Changing a minibinder against a YigZ family protein

Target, a YigZ family protein from Bombilactobacillus mellifer: MISIAKYLTIAQNTHQEMIIKKSRFITRLYRIHTVAEAQEKIQQVKKIEYKATHNCSCYRVGNQLQQAHDDGEPQGTAGLPMLAALQQMQVQDVVAIVTRYFGGIKLGASGLIRAYRNSVVQTIQQVGLIQRIPLRQITLILNYHQYELIKLEINRQATKIQTTYTDQVQLKLWLPPIQVENLQQTLQNKLSQKIELQIGDLTYQEVPYSTTEKPV

Starting 70-residue binder: DEDEEDAALMRFIERLRLFNYLRQFAQRFMDEARRRGGGDGSDDVEFIFEEIDKQQQALFKLFNILLDDD

Predicted starting complex, target first:
């Protein structure tokens, strides 16, 4: 389990063109979930833009897997500035690819660093961010007396609840994974006995994200 | 001026490269530890990457100052 925390990604796949000192910078952003997907997108763009002077790229898969490629630009002037943009904005699960068609005016090292970083930043700002919020499914089977003791607490803590009434009460709950242990302790206290939560699948709720700074 | 700006930005890029190298090294180390010792290392790996991210965010403040000097 690489990460079960909420995180930011781009709202949708997108592209944008910028002109800087007559050079064309075409930025493509793709949502991806694996390194193989990121590499496939990079190769796809290189085939489409085979006449371009450079097809620089970077990606972040989760919080832990990342790479940057300069594709013939001077070392450190393209891929790393692009990756720094993703890292600074805390964006994950994205591959960024910036295709450059040289326009005849050299930008220098500083100019390249600024162009590649700003191409990614501005394209992210244009497409917008969403927050991916993890929800853990939990299943409980209770008798009706137990259900009456805890139903208010469950309604208070769970994001989503499905209740099935048979000879017993089956509850399916969706809540942030970091809250599961606290829920178990609270329910055990209310029932005065140990209970086992049946741990189910992890899903993600996607919500729009404001660009206003928020504590991480 | 231009040469000083280039030198400062390239030193900053080298620091970013070093932090990214440390992330790769930490990842390989933790993957090997999990393979040998079993599955309880994920919180330690996440903690290490969170600390690296904190230090890089501090460096990004300097980067923004260098980029805004035009």
């Amino acid at each position: 389990m690489i990460s079960i925390a909420k995180y930011l990604t781009i709202a949708q796949n997108t592209h944008q063109e910028m002109i800087i000192k007559k050079s064309r910078f075409i930025t493509r952003l793709y949502r991806i979930h694996t390194v193989a997907e990121a590499q496939e997108k990079i190769q796809q763009v290189k085939k489409i833009e085979y006449k371009a002077t450079h097809n620089c790229s970077c990606y972040r898969v989760g919080n832990q897997l990342q790479q940057a490629h300069d594709d013939g630009e001077p070392q450190g002037t393209a891929g790393l500035p692009m990756l720094a943009a993703l890292q600074q904005m805390q964006v994950q699960d994205v591959v960024a690819i910036v295709t450059r068609y040289f326009g005849g005016i050299k930008l220098g090292a500083s100019g390249l660093i600024r162009a590649y970083r700003n191409s990614v930043v501005q394209t992210i700002q244009q497409v917008g961010l969403i927050q991916r919020i993890p929800l853990r499914q939990i299943t409980l089977i209770l008798n009706y007396h137990q259900y009456e003791l805890i139903k208010l607490e469950i309604n208070r803590q769970a994001t989503k609840i499905q209740t099935t009434y048979t000879d017993q009460v089956q509850l399916k709950l969706w809540l942030p994974p970091i809250q599961v242990e606290n829920l178990q302790q609270t329910l055990q206290n209310k029932l005065s006995q140990k209970i086992e939560l049946q741990i189910g699948d992890l899903t993600y709720q996607e919500v729009p994200y404001s660009t206003t700074e928020k504590p991480v | 001026d231009e040469d000083e700006e280039d030198a400062a930005l390239m030193r900053f890029i080298e620091r970013l490269r070093l932090f990214n190298y440390l992330r790769q090294f930490a990842q390989r180390f933790m993957d090997e530890a999990r393979r040998r010792g079993g599955g309880d290392g994920s919180d330690d790996v996440e903690f290490i990457f969170e600390e690296i991210d904190k230090q890089q965010q501090a460096l990004f403040k300097l980067f923004n100052i260098l980029l805004d000097d035009d």

All structures and outcomes here were computed rather than measured, with each effect judged by comparing predicted complexes.

1. The first trial changed Phe60 to Leu in the binder's second helix, where the ring had rested on the target's Ala84, Gln87 and Gln88. Predicted binding improved, and this variant became the reference, the design on which further changes were made. Leucine kept the same partners, while the binder's Phe63 reached target Ala84 and its Leu67 reached target Ile113. A smaller hydrophobic side chain probably let the helix settle more snugly.

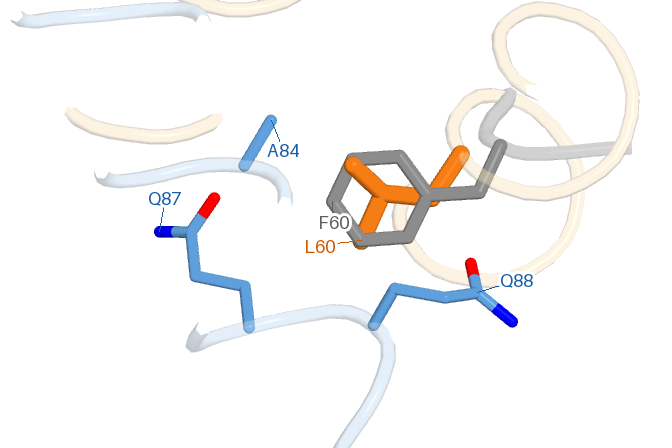
Phe60 to Leu beside target Ala84, Gln87 and Gln88, with the old side chain gray, the new one orange and target residues blue. Dashes in these pictures mark polar contacts in a single prediction; the text goes by what most predictions agree on, which may be fewer bonds.

2. This trial changed the binder's Gln27 to Val and Asn64 to Phe. The glutamine had lain against target Gln64; the asparagine had touched target Gln88 and hydrogen-bonded to Arg117. The pair seemed to help predicted binding, and both entered the reference. Valine kept the glutamine's partner, and the new ring spread over the target's Ala84, Ala85, Gln88 and Arg117. Covering the small alanines plausibly repaid the lost hydrogen bond, though this trial could not divide the credit.

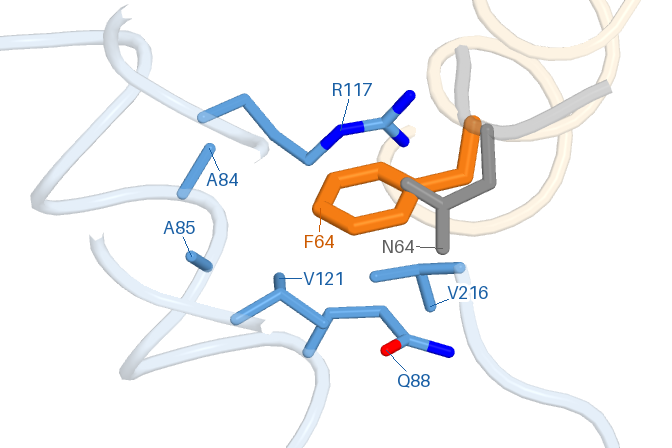
Asn64 to Phe among target Ala84, Ala85, Gln88 and Arg117.

3. In the binder's first helix, Arg23 had hydrogen-bonded to the backbone of target Asn63 while lying near the positive target Arg60. Changing Arg23 to Lys strengthened predicted binding, and lysine joined the reference. The hydrogen bond disappeared and the like charges stayed close, so the contacts do not explain the gain.

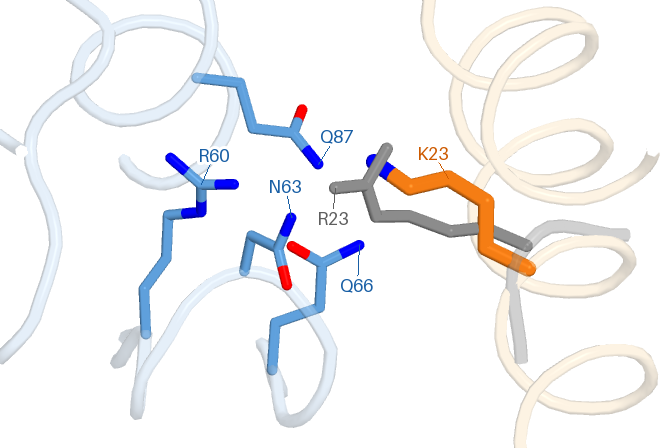
Arg23 to Lys near target Arg60 and Asn63.

4. The binder's Arg17 had leaned on target Leu80. Benchmarked against the reference, the Arg17 to Gln variant ranked about equally for predicted binding and was not adopted. Glutamine leaned on the same leucine, suggesting that this contact needed the side chain's carbon stem more than its charge.

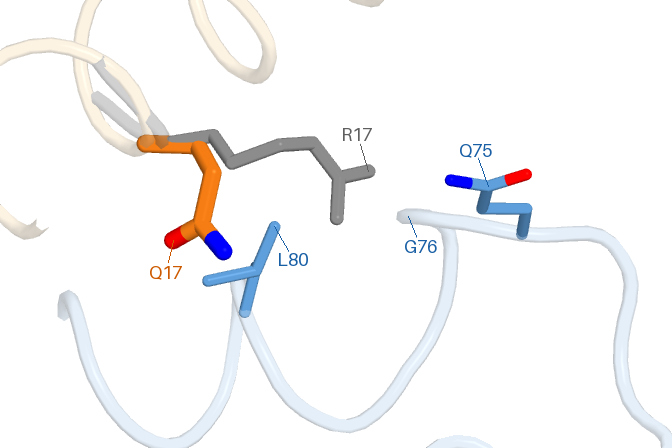
Arg17 to Gln beside target Leu80.

5. This trial changed the binder's Leu16 to Gly and Phe49 to Leu. Leu16 had only grazed target Ala84, while Phe49 had covered target Asn63 and Gln64. The predicted advantage went to the reference by a wide margin. Gly16 made no lasting contact, and Leu49 left the ring's partners for target Ile2. Glycine may have destabilized the first helix, or the ring may have been missed.

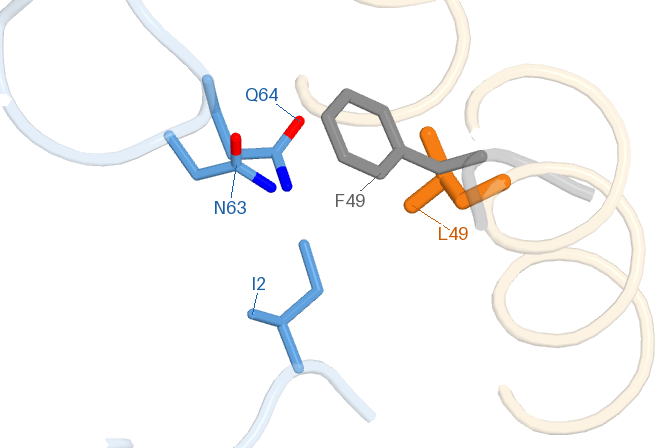
Phe49 to Leu near target Ile2, Asn63 and Gln64.

6. Next came Met10 to Leu and Leu60 to Tyr, at binder positions that had touched target Ala109 and the target's Ala84, Gln87 and Gln88, respectively. Modelled binding was much poorer than the reference's. Leu10 merely brushed the target, and Tyr60 lost target Gln88. This fitted the idea that a ring is too bulky at position 60, although the weakened contact at position 10 could also have contributed.

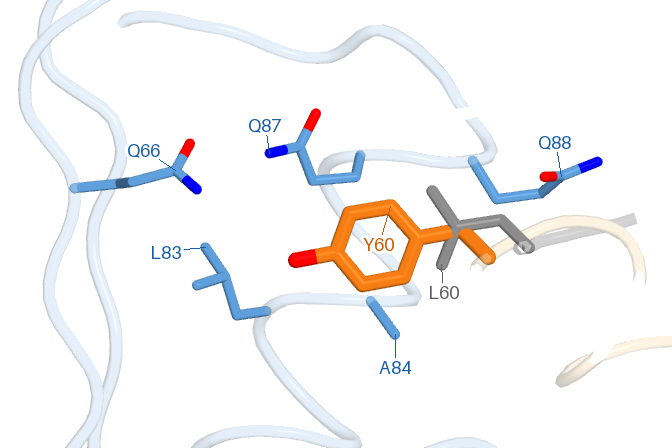
Leu60 to Tyr beside target Ala84, Gln87 and Gln88.

7. The binder's second helix received Gln56 to Asn and Phe63 to Ile. Gln56 had skimmed target Gln87, and Phe63 had packed against target Ile113. Predicted binding worsened sharply. Asn56 remained marginal, but Ile63 fell out of steady contact, and the binder's Glu5 lost its salt bridge to target Arg114. The ring's lost reach was the likelier cause, though it was not tested alone.

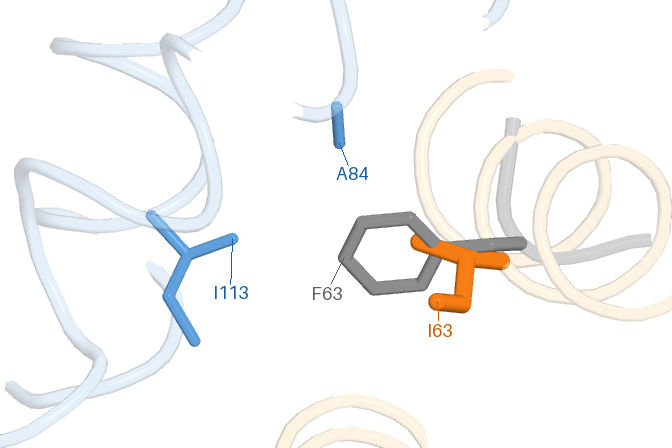
Phe63 to Ile near target Ala84 and Ile113.

8. This trial changed the binder's Gln57 to Ser and Phe64 to Leu. Gln57 had hydrogen-bonded to the backbone of target Gln87, and Phe64 had spanned target Ala84, Ala85, Gln88 and Arg117. The pair seemed to hurt predicted binding badly. Serine no longer held the target, leucine kept only Gln88, and the salt bridge from binder Asp68 to target Arg117 vanished. Either side chain, or both, may have been too short.

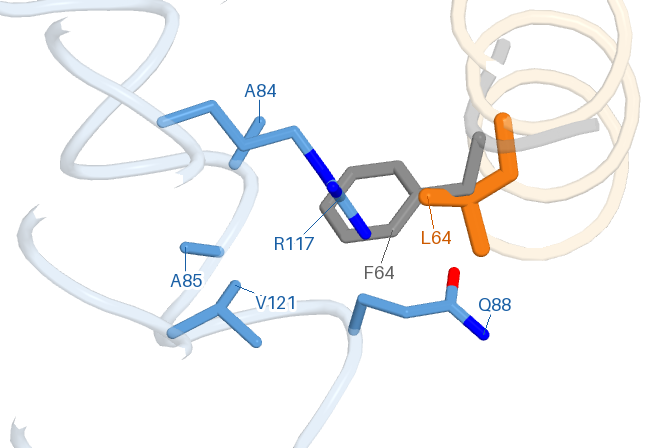
Phe64 to Leu among target Ala84, Ala85, Gln88 and Arg117.

9. Here the binder changes were Leu9 to Met and Leu67 to Phe. Leu9 had touched target Ser110; Leu67 had packed on target Ile113, Arg114 and Arg117, with its backbone hydrogen-bonded to Arg114. Predicted binding was roughly preserved, and the reference stood. Phe67 gave up that packing but made backbone hydrogen bonds to both arginines, while Met9 extended onto Ile113 and Arg114. Gains and losses may have cancelled.

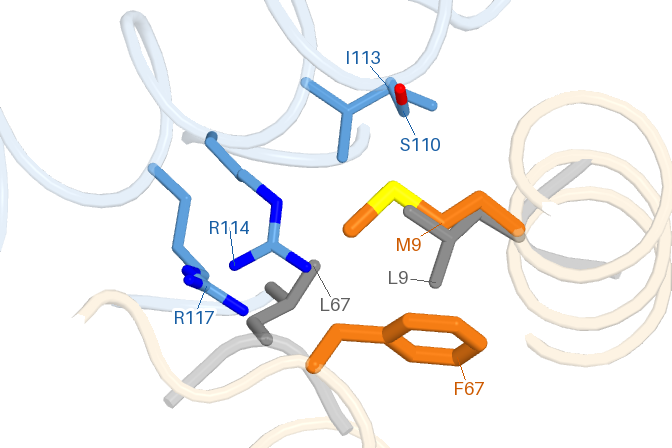
Leu9 to Met and Leu67 to Phe around target Ser110, Ile113, Arg114 and Arg117.

10. The binder's Leu60 had sat against target Ala84, Gln87 and Gln88. The Leu60 to Met variant ranked below the reference for predicted binding. Methionine touched the same residues, so the partners alone do not explain the drop. Its longer, more flexible chain may have fitted less well than a compact, branched one.

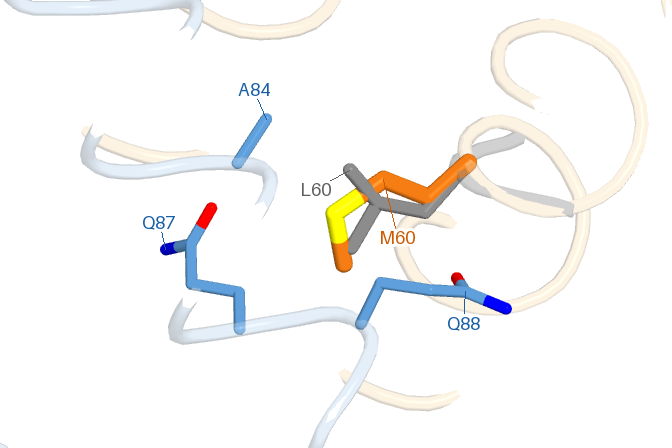
Leu60 to Met beside target Ala84, Gln87 and Gln88.

11. This trial changed the binder's Lys23 to Arg and Gln24 to Asn. The lysine had lain near target Arg60, and the glutamine had brushed target Gln67. The reference held a large predicted advantage. Arg23 hydrogen-bonded to the backbone of target Asn63 and Gln64, and Asn24 stayed peripheral, but the binder's Phe49 lost both those target residues. Arginine may have displaced useful packing; the direction agreed with trial 3, though Asn24 could have added to the loss.

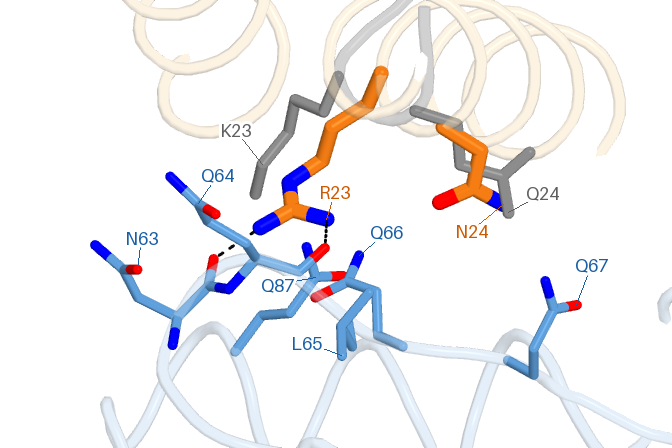
Lys23 to Arg and Gln24 to Asn near target Asn63, Gln64, Gln66 and Gln67.

12. Arg17 to Met was paired with Leu67 to Phe. These binder residues had rested on target Leu80 and on target Ile113, Arg114 and Arg117, respectively. Computed binding fell far below the reference's. Met17 kept Leu80, Phe67 again traded packing for backbone hydrogen bonding, and the binder's Asp6 lost contacts with target Ala109 and Ser110. Either Met17 was harmful or Met9 had cushioned the same ring in trial 9.

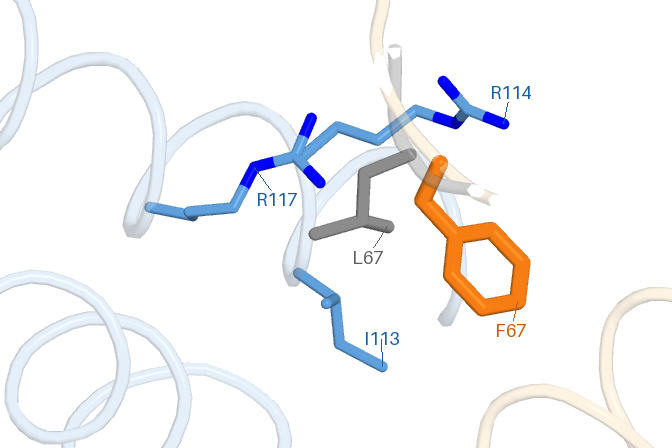
Leu67 to Phe beside target Ile113, Arg114 and Arg117.

13. Changing the binder's Val27 to Gln restored the starting residue where valine had packed on target Gln64. Predicted binding worsened. Glutamine touched the same partner, but the binder's Phe49 slipped off target Asn63. This showed that valine contributed in its own right, perhaps because a small nonpolar side chain suited the packing there.

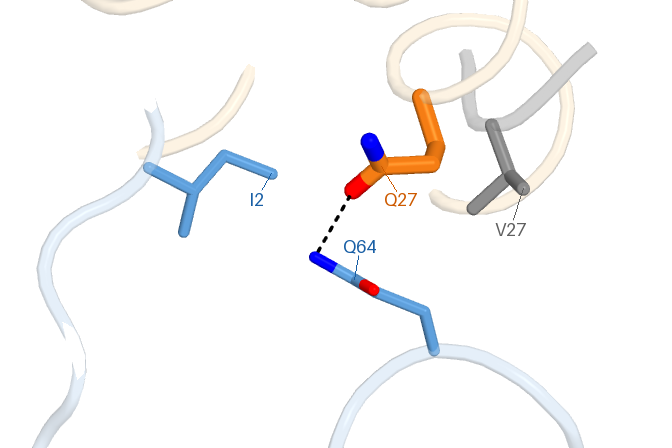
Val27 to Gln near target Ile2 and Gln64.

14. The binder's Leu16 had made only glancing contact with target Ala84. Changing Leu16 to Glu seemed to hurt predicted binding severely, and no reliable bound arrangement emerged, so new contacts could not be read. A charge near the target's nonpolar Leu80, Pro81 and Ala84 was probably costly. Together with trial 5, this suggested that leucine mattered more than its light contact implied.

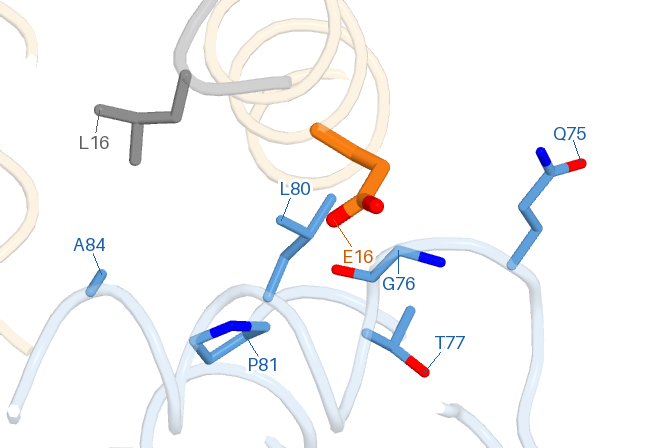
Leu16 to Glu, laid onto the reference's pose, near target Leu80, Pro81 and Ala84.

15. The binder's Leu67 had lain across target Ile113, Arg114 and Arg117. The consequence of Leu67 to Glu was greatly weakened predicted binding. Glutamate formed a salt bridge with Arg114 and still touched Arg117, but abandoned Ile113, and the binder's Asp6 lost contacts as in trial 12. An exposed charge pair apparently could not replace hydrophobic packing against the isoleucine and the arginine stems.

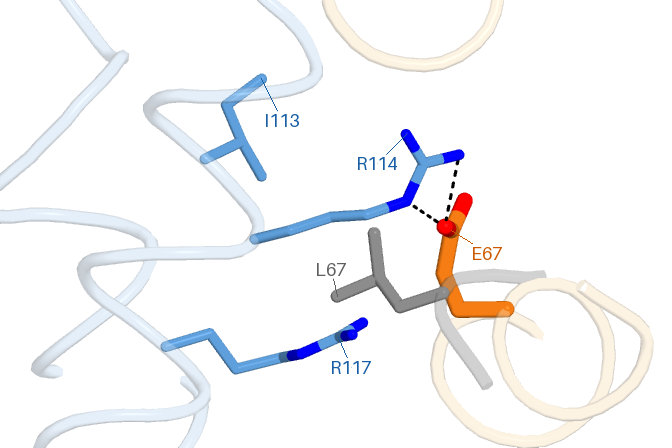
Leu67 to Glu beside target Ile113, Arg114 and Arg117.

16. The binder's Asn20 had hydrogen-bonded to target Gln66 and Gln87. Against the reference, the Asn20 to Met variant ranked lower for predicted binding. Methionine packed on target Gln67, Leu80 and Leu83 instead, and the binder's Gln57 lost its bond to the Gln87 backbone. The added nonpolar contact probably did not repay the broken amide network.

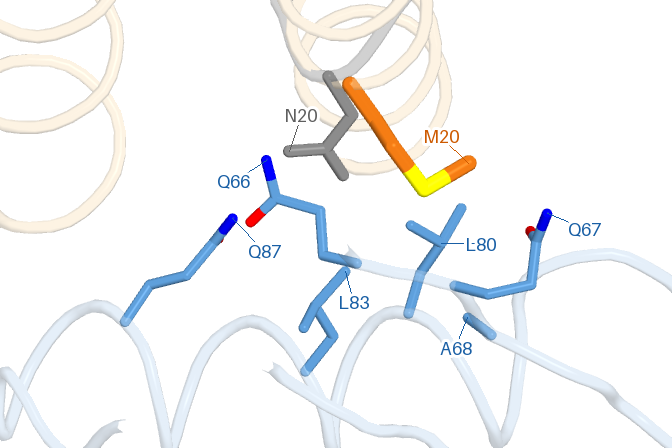
Asn20 to Met among target Gln66, Gln67, Leu80, Leu83 and Gln87.

17. This trial changed the binder's Leu60 to Val and Leu66 to His. Leu60 had touched target Ala84, Gln87 and Gln88, and the backbone of Leu66 had hydrogen-bonded to target Arg114. The prediction was a near tie, leaving the reference in place. Valine kept leucine's partners, while histidine only grazed Arg114. A compact, branched residue again seemed acceptable at position 60, unless the two changes offset each other.

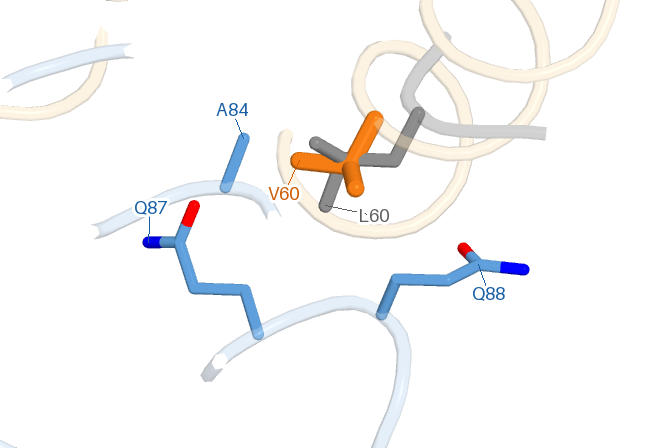
Leu60 to Val beside target Ala84, Gln87 and Gln88.

18. The binder's Gln24 had lightly touched target Gln67. With Gln24 to His, expected binding was about equal to the reference's, and the change was not kept. Histidine made no persistent contact, suggesting that glutamine had contributed little here.

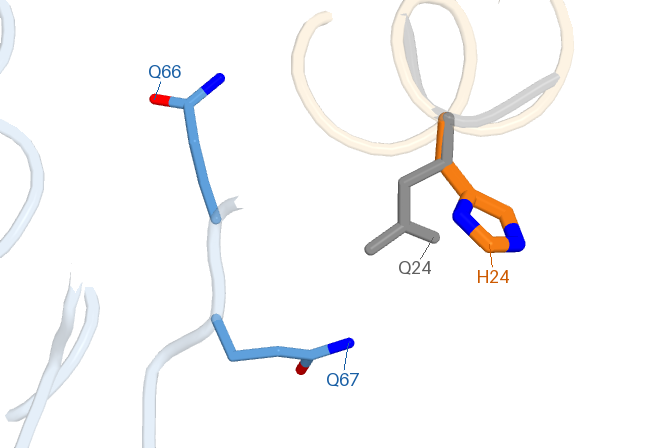
Gln24 to His near target Gln66 and Gln67.

The best design was the reference from trial 3, carrying Arg23 to Lys, Gln27 to Val, Phe60 to Leu and Asn64 to Phe. It ranked far above the start for predicted binding, and its interface was modelled with confidence.

Final binder: DEDEEDAALMRFIERLRLFNYLKQFAVRFMDEARRRGGGDGSDDVEFIFEEIDKQQQALLKLFFILLDDD

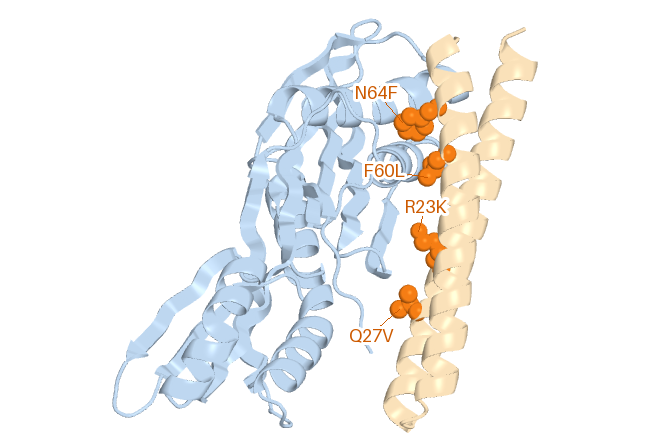
The final complex, with the target pale blue, the binder pale orange and side chains that differ from the start as orange spheres.

The predictions favor hydrophobic coverage of the target helices bearing Ala84 and Ile113. On the binder's second helix, that means a compact, branched residue at 60, preferably leucine, and leucine at 67. Phenylalanines at 63 and 64 also appear useful, though they were only ever changed alongside other residues. On the first helix, the predictions favor leucine at 16, hydrogen-bonding asparagine at 20, lysine over arginine at 23, and valine over glutamine at 27.

The favored design also keeps binder Glu5 and Asp68 paired with target Arg114 and Arg117, and binder Asp6 bonded to target Ser110. Its Ile13 lies on target Leu80 and Pro81, its Phe49 on target Gln64, and its Gln57 reaches the backbone of target Gln87. Binder position 17 tolerated glutamine, and 24 tolerated histidine. The predictions argue against glutamate at 16 or 67, methionine at 20, and long or aromatic side chains at 60.